Engineer: The target is a four helix bundle protein from Flavobacteriaceae: MSKLEFIEVFKKRTKKLSIDIILLLNTQKKSPAINVITYQLIKSATSTAANYRASCIARSKKEFYAKMSITAEEADETVFWLEILLDSKLIEEESI

The starting nanobody, numbered sequentially along its chain, is: QVQLVESGGGLVQAGGSLRLSCAASGRISNIIAIGWFRQAPGKERDIVAAINLFMGIYYYADSVKGRFTISRDNAKNTVYLQMNSLKPEDTAVYYCNAEFLSDESGELDYSWGQGTQVTVSS

Backbone model:
């Protein structure tokens, strides 16, 4: 089995999540609340994808865990903003 | 460094359910991702479902979405694959695989379980 298989699926999964979020939010009616949440959500989702990729090329165990910790924080922030949108009824649930 | 033991396979009729278990031991704090793969006779190994333990993000192959659920029990260091609405096409040897950061090299390495047979009859 290729040692890269988990890496490839999670690179694709995080990238797809970022793109799906962008597409969903681009179809929403603009408002001050939606604009603020949109910025935060896109930033955290794309940061998750970018930091995961960065952790995969880390040169040391310490660098890997530092980058992956950042990735985990950004993923949790993405979940938070999605929950805010869903609980406030600004969007309908599609998929997470 | 990381040892995996699968259990829960067996024979089941189409439409039935099985739950596979993958118990992890050893340096489990080093595990980055863990998941299930399957290989039917004469076919390539395919990833079925996986969890990245740091991001909390799940992956499912299209062929199993909505039917299979991967989950974990941190207290038992065990990952489960709940397989519902089984089809004959799901017949395969199911393997647990863990991606972990090697203490020696600092690079990602992989550990496989022994495999468990799942047979779905029509």
């Amino acid at each position: 089995m290729s040692k890269l298989e988990f890496i490839e699926v999670f690179k694709k999964r995080t990238k797809k999540l970022s793109i799906d979020i962008i597409l969903l939010l681009n179809t929403q009616k603009k408002s001050p609340a939606i604009n603020v949440i949109t910025y935060q959500l896109i930033k955290s989702a794309t940061s998750t994808a970018a930091n995961y990729r960065a952790s995969c090329i880390a040169r040391s165990k310490k660098e890997f865990y530092a980058k992956m910790s950042i990735t985990a924080e950004e993923a949790d922030e993405t979940v938070f903003w999605l929950e805010i949108l869903l609980d406030s009824k600004l969007i309908e649930e599609e998929s997470i | 460094q990381v040892q995996l033991v699968e259990s829960g396979g067996g024979l089941v009729q189409a439409g039935g359910s099985l739950r596979l278990s993958c118990a992890a031991s050893g340096r489990i704090s080093n595990i980055i991702a863990i998941g299930w793969f399957r290989q039917a006779p004469g076919k390539e190994r395919d990833i079925v479902a996986a969890i990245n333990l740091f991001m909390g993000i799940y992956y499912y192959a299209d062929s199993v979405k909505g039917r299979f659920t991967i989950s974990r029990d941190n207290a038992k260091n065990t990952v489960y694959l709940q397989m519902n609405s089984l089809k004959p096409e799901d017949t395969a040897v199911y393997y647990c695989n863990a991606e972990f950061l090697s203490d020696e090299s600092g690079e990602l390495d992989y550990s496989w379980g022994q495999g468990t047979q799942v047979t779905v009859s029509s």

Analyst: Every structure and binding outcome here is a prediction from a modelled interface, not a measurement.

Engineer: Could Glu99Leu/Tyr110Trp in the binder weaken the interaction with the target?

Analyst: Yes, it is predicted to weaken it greatly. In the parent, both CDR3 residues rest against target Phe6, and Tyr110 also hydrogen-bonds to the backbone of target Lys3. The variant has no reliable pose, so its contacts cannot explain the loss.

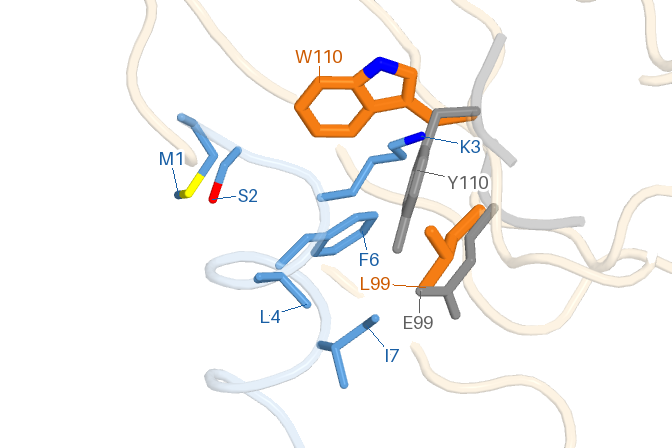
Glu99Leu/Tyr110Trp near target Lys3 and Phe6, with old side chains gray, new ones orange and target residues blue. Only one of the repeated predictions is pictured each time, with dashes for its possible hydrogen bonds; some don't hold up in repeat predictions, and the text doesn't count them.

Engineer: Can I order Ile32Ser/Leu108Thr without worrying about losing binding?

Analyst: No, predicted binding drops sharply. Ile32 in CDR1 and Leu108 in CDR3 both lean on target Phe64, and Leu108 also reaches target Ile7. The variant cannot be placed confidently, but smaller, polar side chains probably cover this hydrophobic patch poorly.

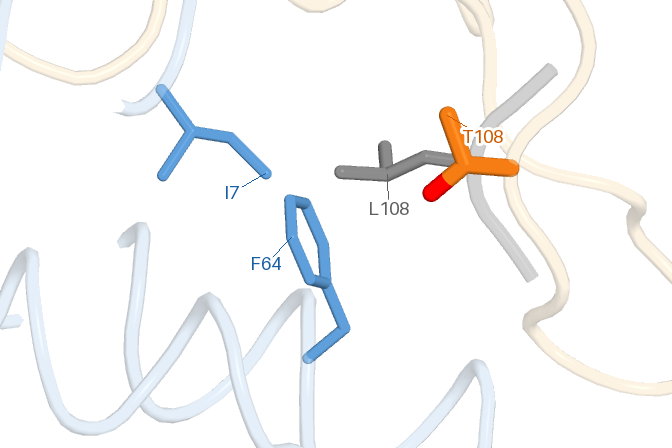
Leu108Thr, overlaid on the parent's pose, with target Ile7 and Phe64.

Engineer: Does Ile57Met/Tyr58Asp confer improved recognition of the target?

Analyst: Yes, modelled recognition improves, and this becomes the parent. In CDR2, Met57 keeps isoleucine's contacts with target Phe10 and Arg13 and adds Thr14, plausibly through its longer, flexible chain. Binder position 58 bonds to target Arg13 through its backbone, which aspartate preserves. Neither substitution can be credited alone.

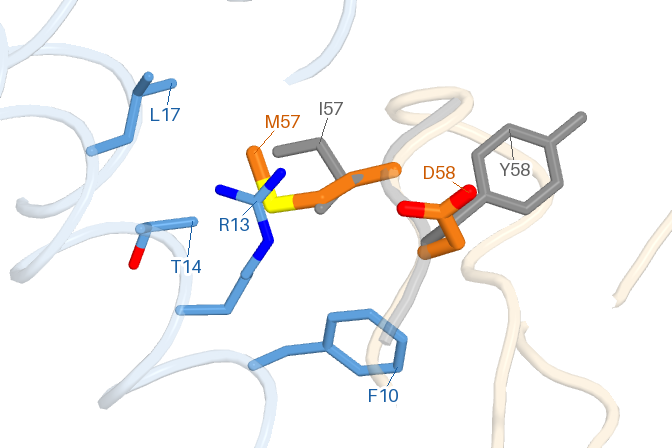
Ile57Met/Tyr58Asp with target Phe10, Arg13 and Thr14.

Engineer: Does Ile34Leu/Tyr110Leu reduce how well the binder holds onto the target?

Analyst: Yes, the predicted hold is reduced. CDR1 position 34 only grazes target Phe6 either way. Binder Leu110 shifts to target Ser2 and Leu4, giving up tyrosine's packing on Lys3 and Phe6 and its hydrogen bond. The missing ring and hydroxyl may account for the loss.

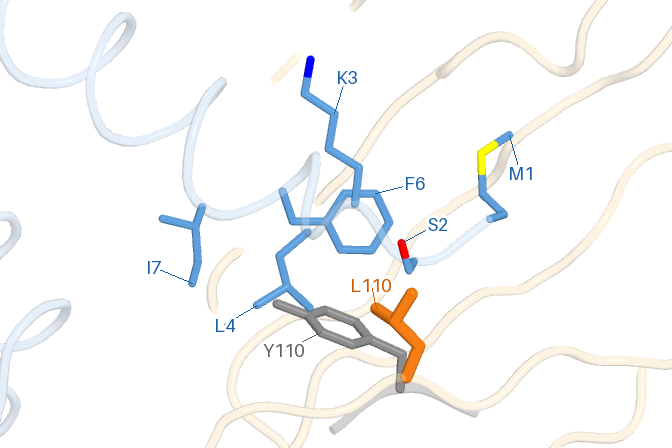
Tyr110Leu with target Ser2, Lys3, Leu4 and Phe6.

Engineer: Could Asn52His/Met55Ile weaken the interaction?

Analyst: Yes, it is expected to. In CDR2, His52 retains target Phe10 and adds Met68, while framework Ile47 gains target Phe6. However, binder Met55 spans target Phe10, Thr14, Tyr52 and Thr71, whereas isoleucine meets only Thr71 and Ala72. Its shorter reach may outweigh the gains.

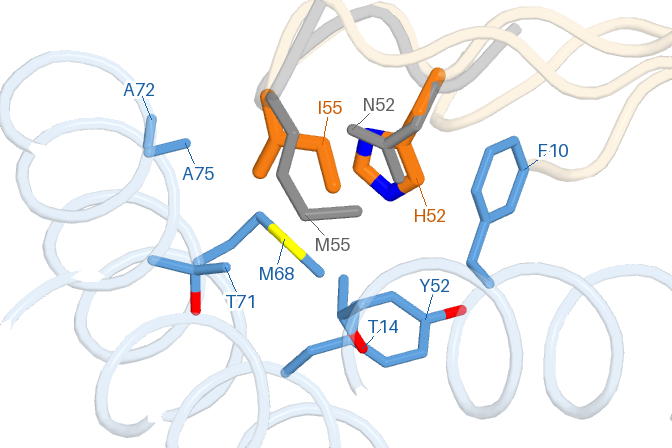
Asn52His/Met55Ile with target Phe10, Tyr52, Met68 and Thr71.

Engineer: Can I order Gly35Glu/Gly106Tyr and expect to keep binding?

Analyst: No, computed binding falls steeply. Gly35 in CDR1 just brushes target Phe6, as Gly106 in CDR3 does target Lys61. No dependable pose emerges. A charge beside the phenylalanine ring or crowding by tyrosine could be responsible, but both are conjecture.

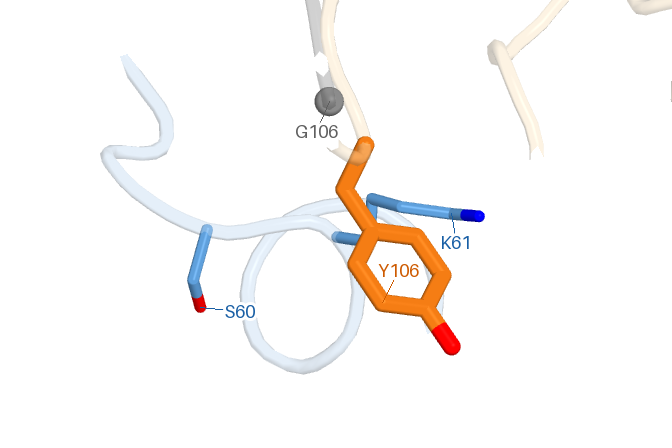
Gly106Tyr, overlaid on the parent's pose, with target Ser60 and Lys61.

Engineer: Does Ile32Asp/Ile51Tyr improve recognition of the target?

Analyst: No, predicted recognition is far worse. Binder Ile32 sits against target Phe64, while Ile51 in CDR2 hardly meets target Phe10. The new contacts are uncertain, though aspartate would be a poor partner for an aromatic face, and tyrosine might disturb the binder's own packing.

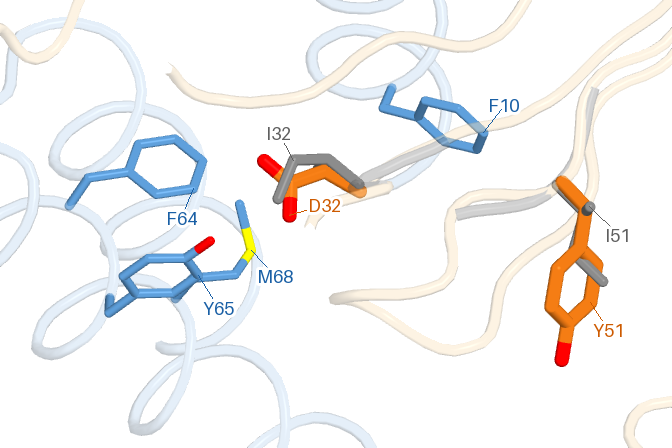
Ile32Asp/Ile51Tyr, overlaid on the parent's pose, with target Phe10 and Phe64.

Engineer: Does Met55Ile/Tyr110Asp loosen the binder's hold?

Analyst: Yes, the modelled hold is looser. Binder Ile55 touches target Thr71 and Ala75 but misses methionine's other partners, Phe10, Thr14 and Tyr52. Binder Asp110 trades target Lys3 and Phe6 for packing and a hydrogen bond at Ser2. Neither that bond nor a new contact between binder Ile47 and target Phe6 seems to compensate.

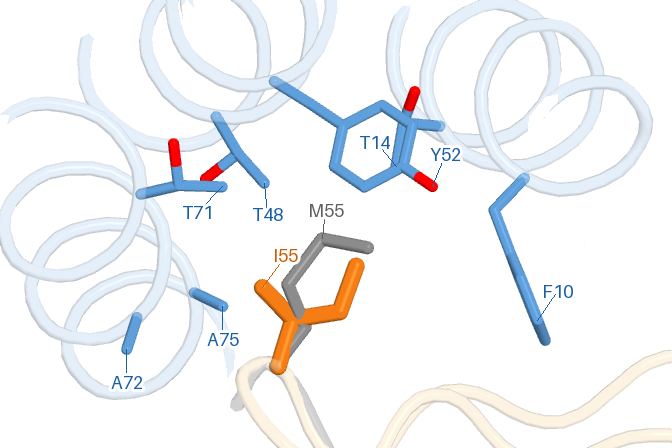
Met55Ile with target Phe10, Thr14, Tyr52, Thr71 and Ala75.

Engineer: Could Ile34Tyr/Met55Asn weaken the interaction with the target?

Analyst: Yes, a large weakening is predicted, with no trustworthy pose. Binder Ile34 only skims target Phe6, but Met55 fills a largely nonpolar site between target helices. Short, polar asparagine probably suits that site badly, and the bulky tyrosine could add strain within the binder.

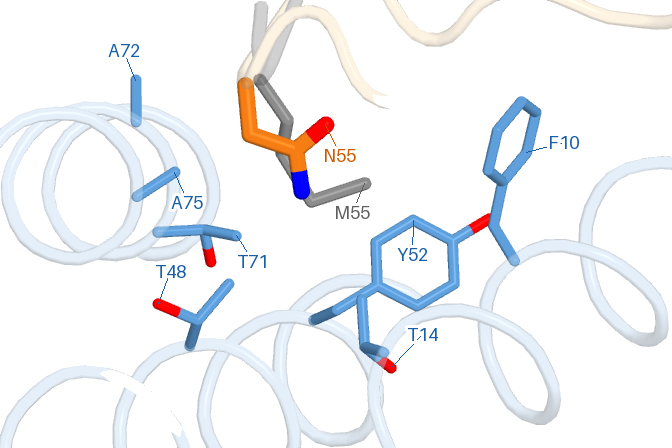
Met55Asn, overlaid on the parent's pose, with target Phe10, Tyr52 and Thr71.

Engineer: Can I order Phe54Asp/Asp58Glu without risking binding?

Analyst: No, expected binding drops a long way. Phe54 in CDR2 lies against target Tyr65 and Met68, where burying a carboxylate would be costly. Glutamate could in principle keep binder Asp58's backbone bond to target Arg13. Position 54 is therefore the likelier cause, though the variant's placement is unresolved.

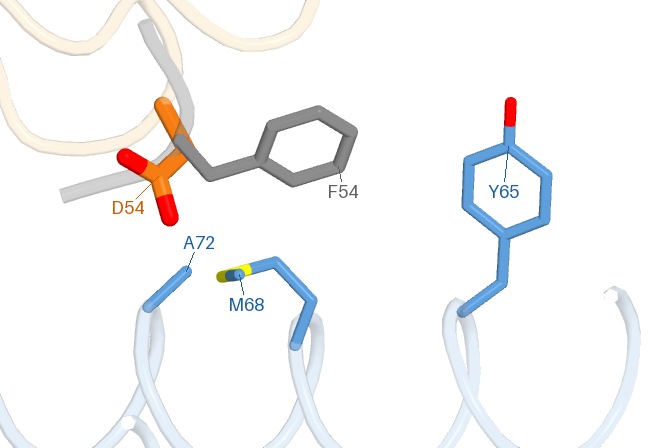
Phe54Asp, overlaid on the parent's pose, with target Tyr65 and Met68.

Engineer: Does Met57Gly/Asn97Trp give better recognition?

Analyst: No, computed recognition worsens greatly. Glycine removes the side chain covering target Phe10, Arg13 and Thr14, and tryptophan may be too large where Asn97 in CDR3 meets target Phe6. Without a credible pose, both explanations remain inferences.

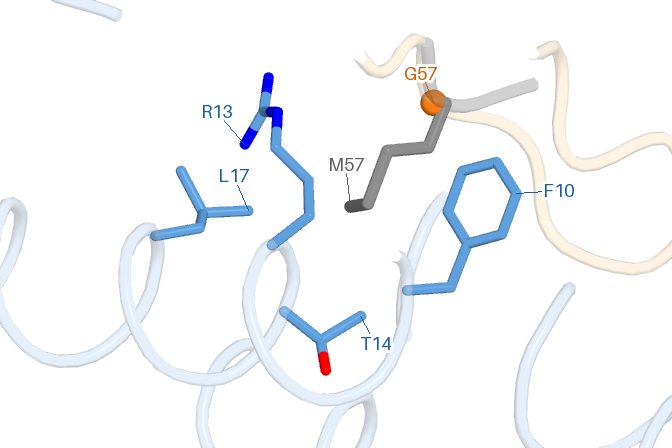
Met57Gly, overlaid on the parent's pose, with target Phe10, Arg13 and Thr14.

Engineer: Does Asn52Phe/Met55Thr reduce how well the binder holds on?

Analyst: Yes, the predicted hold is much reduced, and the binding geometry is unclear. Both parent residues touch target Phe10. Phenylalanine may crowd that spot, while threonine, short and branched like isoleucine, probably cannot match methionine's reach.

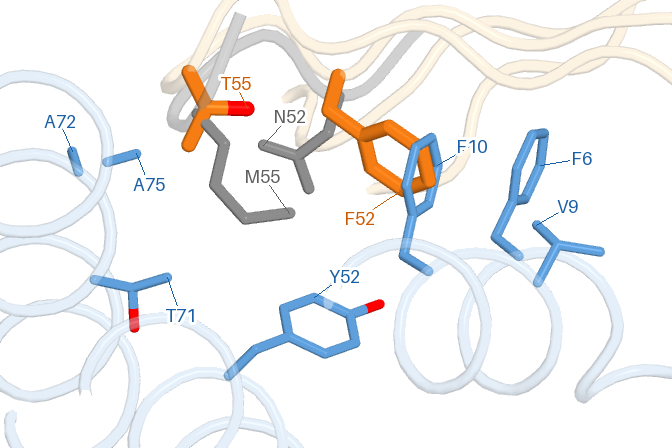
Asn52Phe/Met55Thr, overlaid on the parent's pose, with target Phe10, Tyr52 and Thr71.

Engineer: Could Asn52Gln/Leu108Arg weaken the interaction?

Analyst: Unlikely; it is predicted to strengthen it, and this becomes the parent. Binder Gln52, one carbon longer, keeps target Phe10 and reaches target Tyr52. Binder Arg108 retains target Ile7 and exchanges Phe64 for Cys56, perhaps using its long aliphatic stem. Elsewhere, binder Ile47 and Phe54 gain target Phe6 and Phe64 respectively, while binder Met55 and Leu101 lose target Phe10 and Lys61. The benefit cannot be assigned to either substitution.

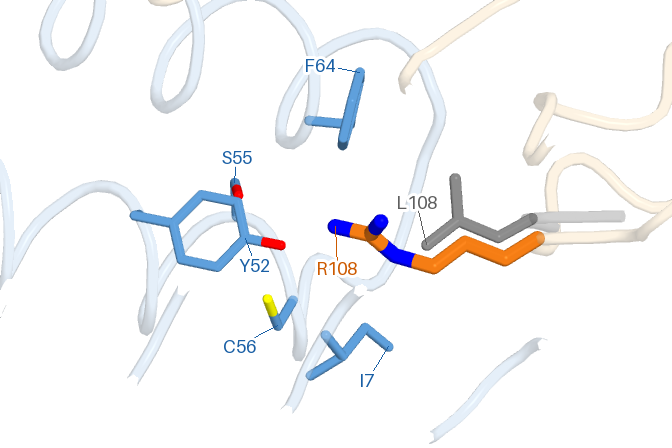
Leu108Arg with target Ile7, Cys56 and Phe64.

Engineer: Can I order Leu101Phe/Arg108Val without worrying about losing binding?

Analyst: No, binding is expected to drop. In CDR3, Phe101 contacts target Lys61 in place of leucine's Phe64 and Tyr65, so the larger ring apparently fits that aromatic patch less well. Binder Val108 loses target Ile7 and Cys56 and finds no lasting partner. Binder Phe54 also leaves target Phe64.

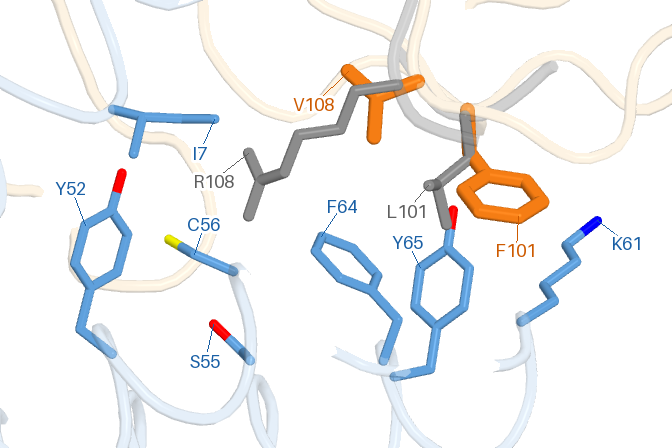
Leu101Phe/Arg108Val with target Ile7, Cys56, Lys61, Phe64 and Tyr65.

Engineer: Does Ile32Leu/Ile51Val confer improved recognition?

Analyst: No, modelled recognition worsens. Binder Leu32 still meets target Phe64, and Val51 stays at the fringe of target Phe10. Binder Met55 regains target Phe10 as binder Phe54 loses target Phe64. These contacts do not clearly explain the decline.

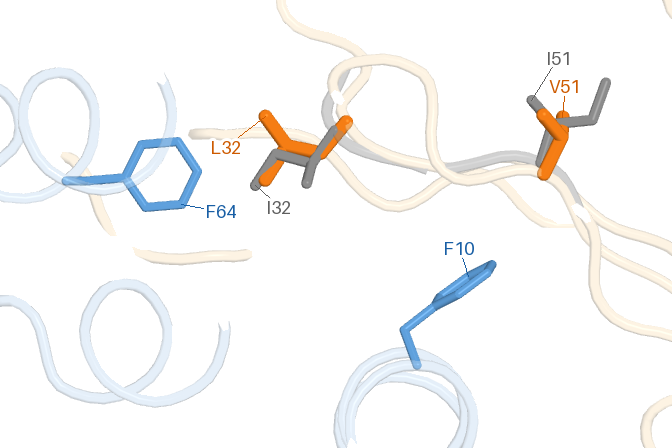
Ile32Leu/Ile51Val with target Phe10 and Phe64.

Engineer: Does Phe54Leu/Arg108Thr reduce the binder's hold on the target?

Analyst: Yes, the computed hold is far weaker. Binder Leu54 keeps target Phe64, Tyr65 and Met68, though without an aromatic ring. Binder Thr108 makes no stable contact, and Met55 slips off target Ala75. As with valine, threonine may be too short to reach target Ile7, but the lost ring could matter too.

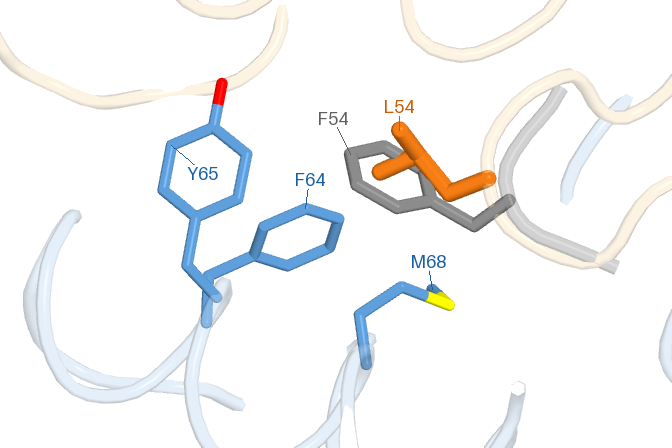
Phe54Leu with target Phe64, Tyr65 and Met68.

Engineer: Could Tyr59Trp/Gly106Val weaken the interaction with the target?

Analyst: Unlikely; the prediction is a stronger interaction, and both substitutions are kept. In CDR2, Trp59 retains target Val9 and Phe10 and extends to Arg13, plausibly through its broader ring. Where glycine scarcely meets target Lys61, binder Val106 nestles against target loop residues Arg59 and Ser60. Binder Ser102 and Asp103 gain backbone hydrogen bonds to target Lys61, replacing Asp103's salt bridge. Binder Ile47 and Phe54 lose target Val9 and Phe64 respectively. Either substitution, or both, may supply the gain.

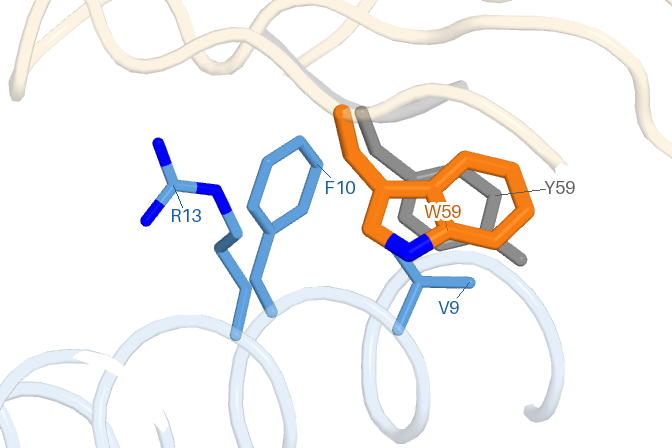
Tyr59Trp with target Val9, Phe10 and Arg13.

Engineer: Which design is best overall?

Analyst: The one carrying Asn52Gln/Ile57Met/Tyr58Asp/Tyr59Trp/Gly106Val/Leu108Arg. It is predicted to bind far better than the start, with moderate confidence in its modelled interface.

Its sequence is: QVQLVESGGGLVQAGGSLRLSCAASGRISNIIAIGWFRQAPGKERDIVAAIQLFMGMDWYADSVKGRFTISRDNAKNTVYLQMNSLKPEDTAVYYCNAEFLSDESVERDYSWGQGTQVTVSS

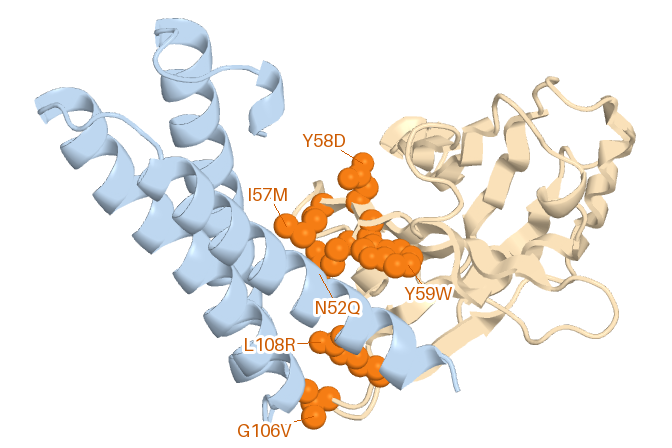
The whole final complex, with the target pale blue, the binder pale orange and side chains that differ from the start as orange spheres.

Engineer: What does this target want from a binder?

Analyst: The predictions favor covering its exposed aromatic residues. Target Phe6 is enclosed by binder Ala33, Phe37, Ala50, Asn97, Glu99 and Tyr110, the tyrosine supplying both a ring and a hydrogen bond. Around target Phe10, Arg13, Thr14 and Tyr52, they favor reach in CDR2: glutamine at 52, methionines at 55 and 57, and tryptophan at 59, with position 58 bonding through its backbone.

The target's Phe64, Tyr65 and Met68 patch suits the binder's hydrophobic Ile32, Phe54 and Leu101. CDR3 also fares best with valine at 106 against the target loop and a long side chain at 108 reaching target Ile7.

The predictions disfavor small polar or acidic residues at binder positions 32 and 54, shorter side chains at 55, 57 and 108, and replacing Tyr110. Extra bulk at 34, 35, 51, 97 and 101 also looks risky. Since every variant pairs two substitutions, these preferences for individual positions remain inferences.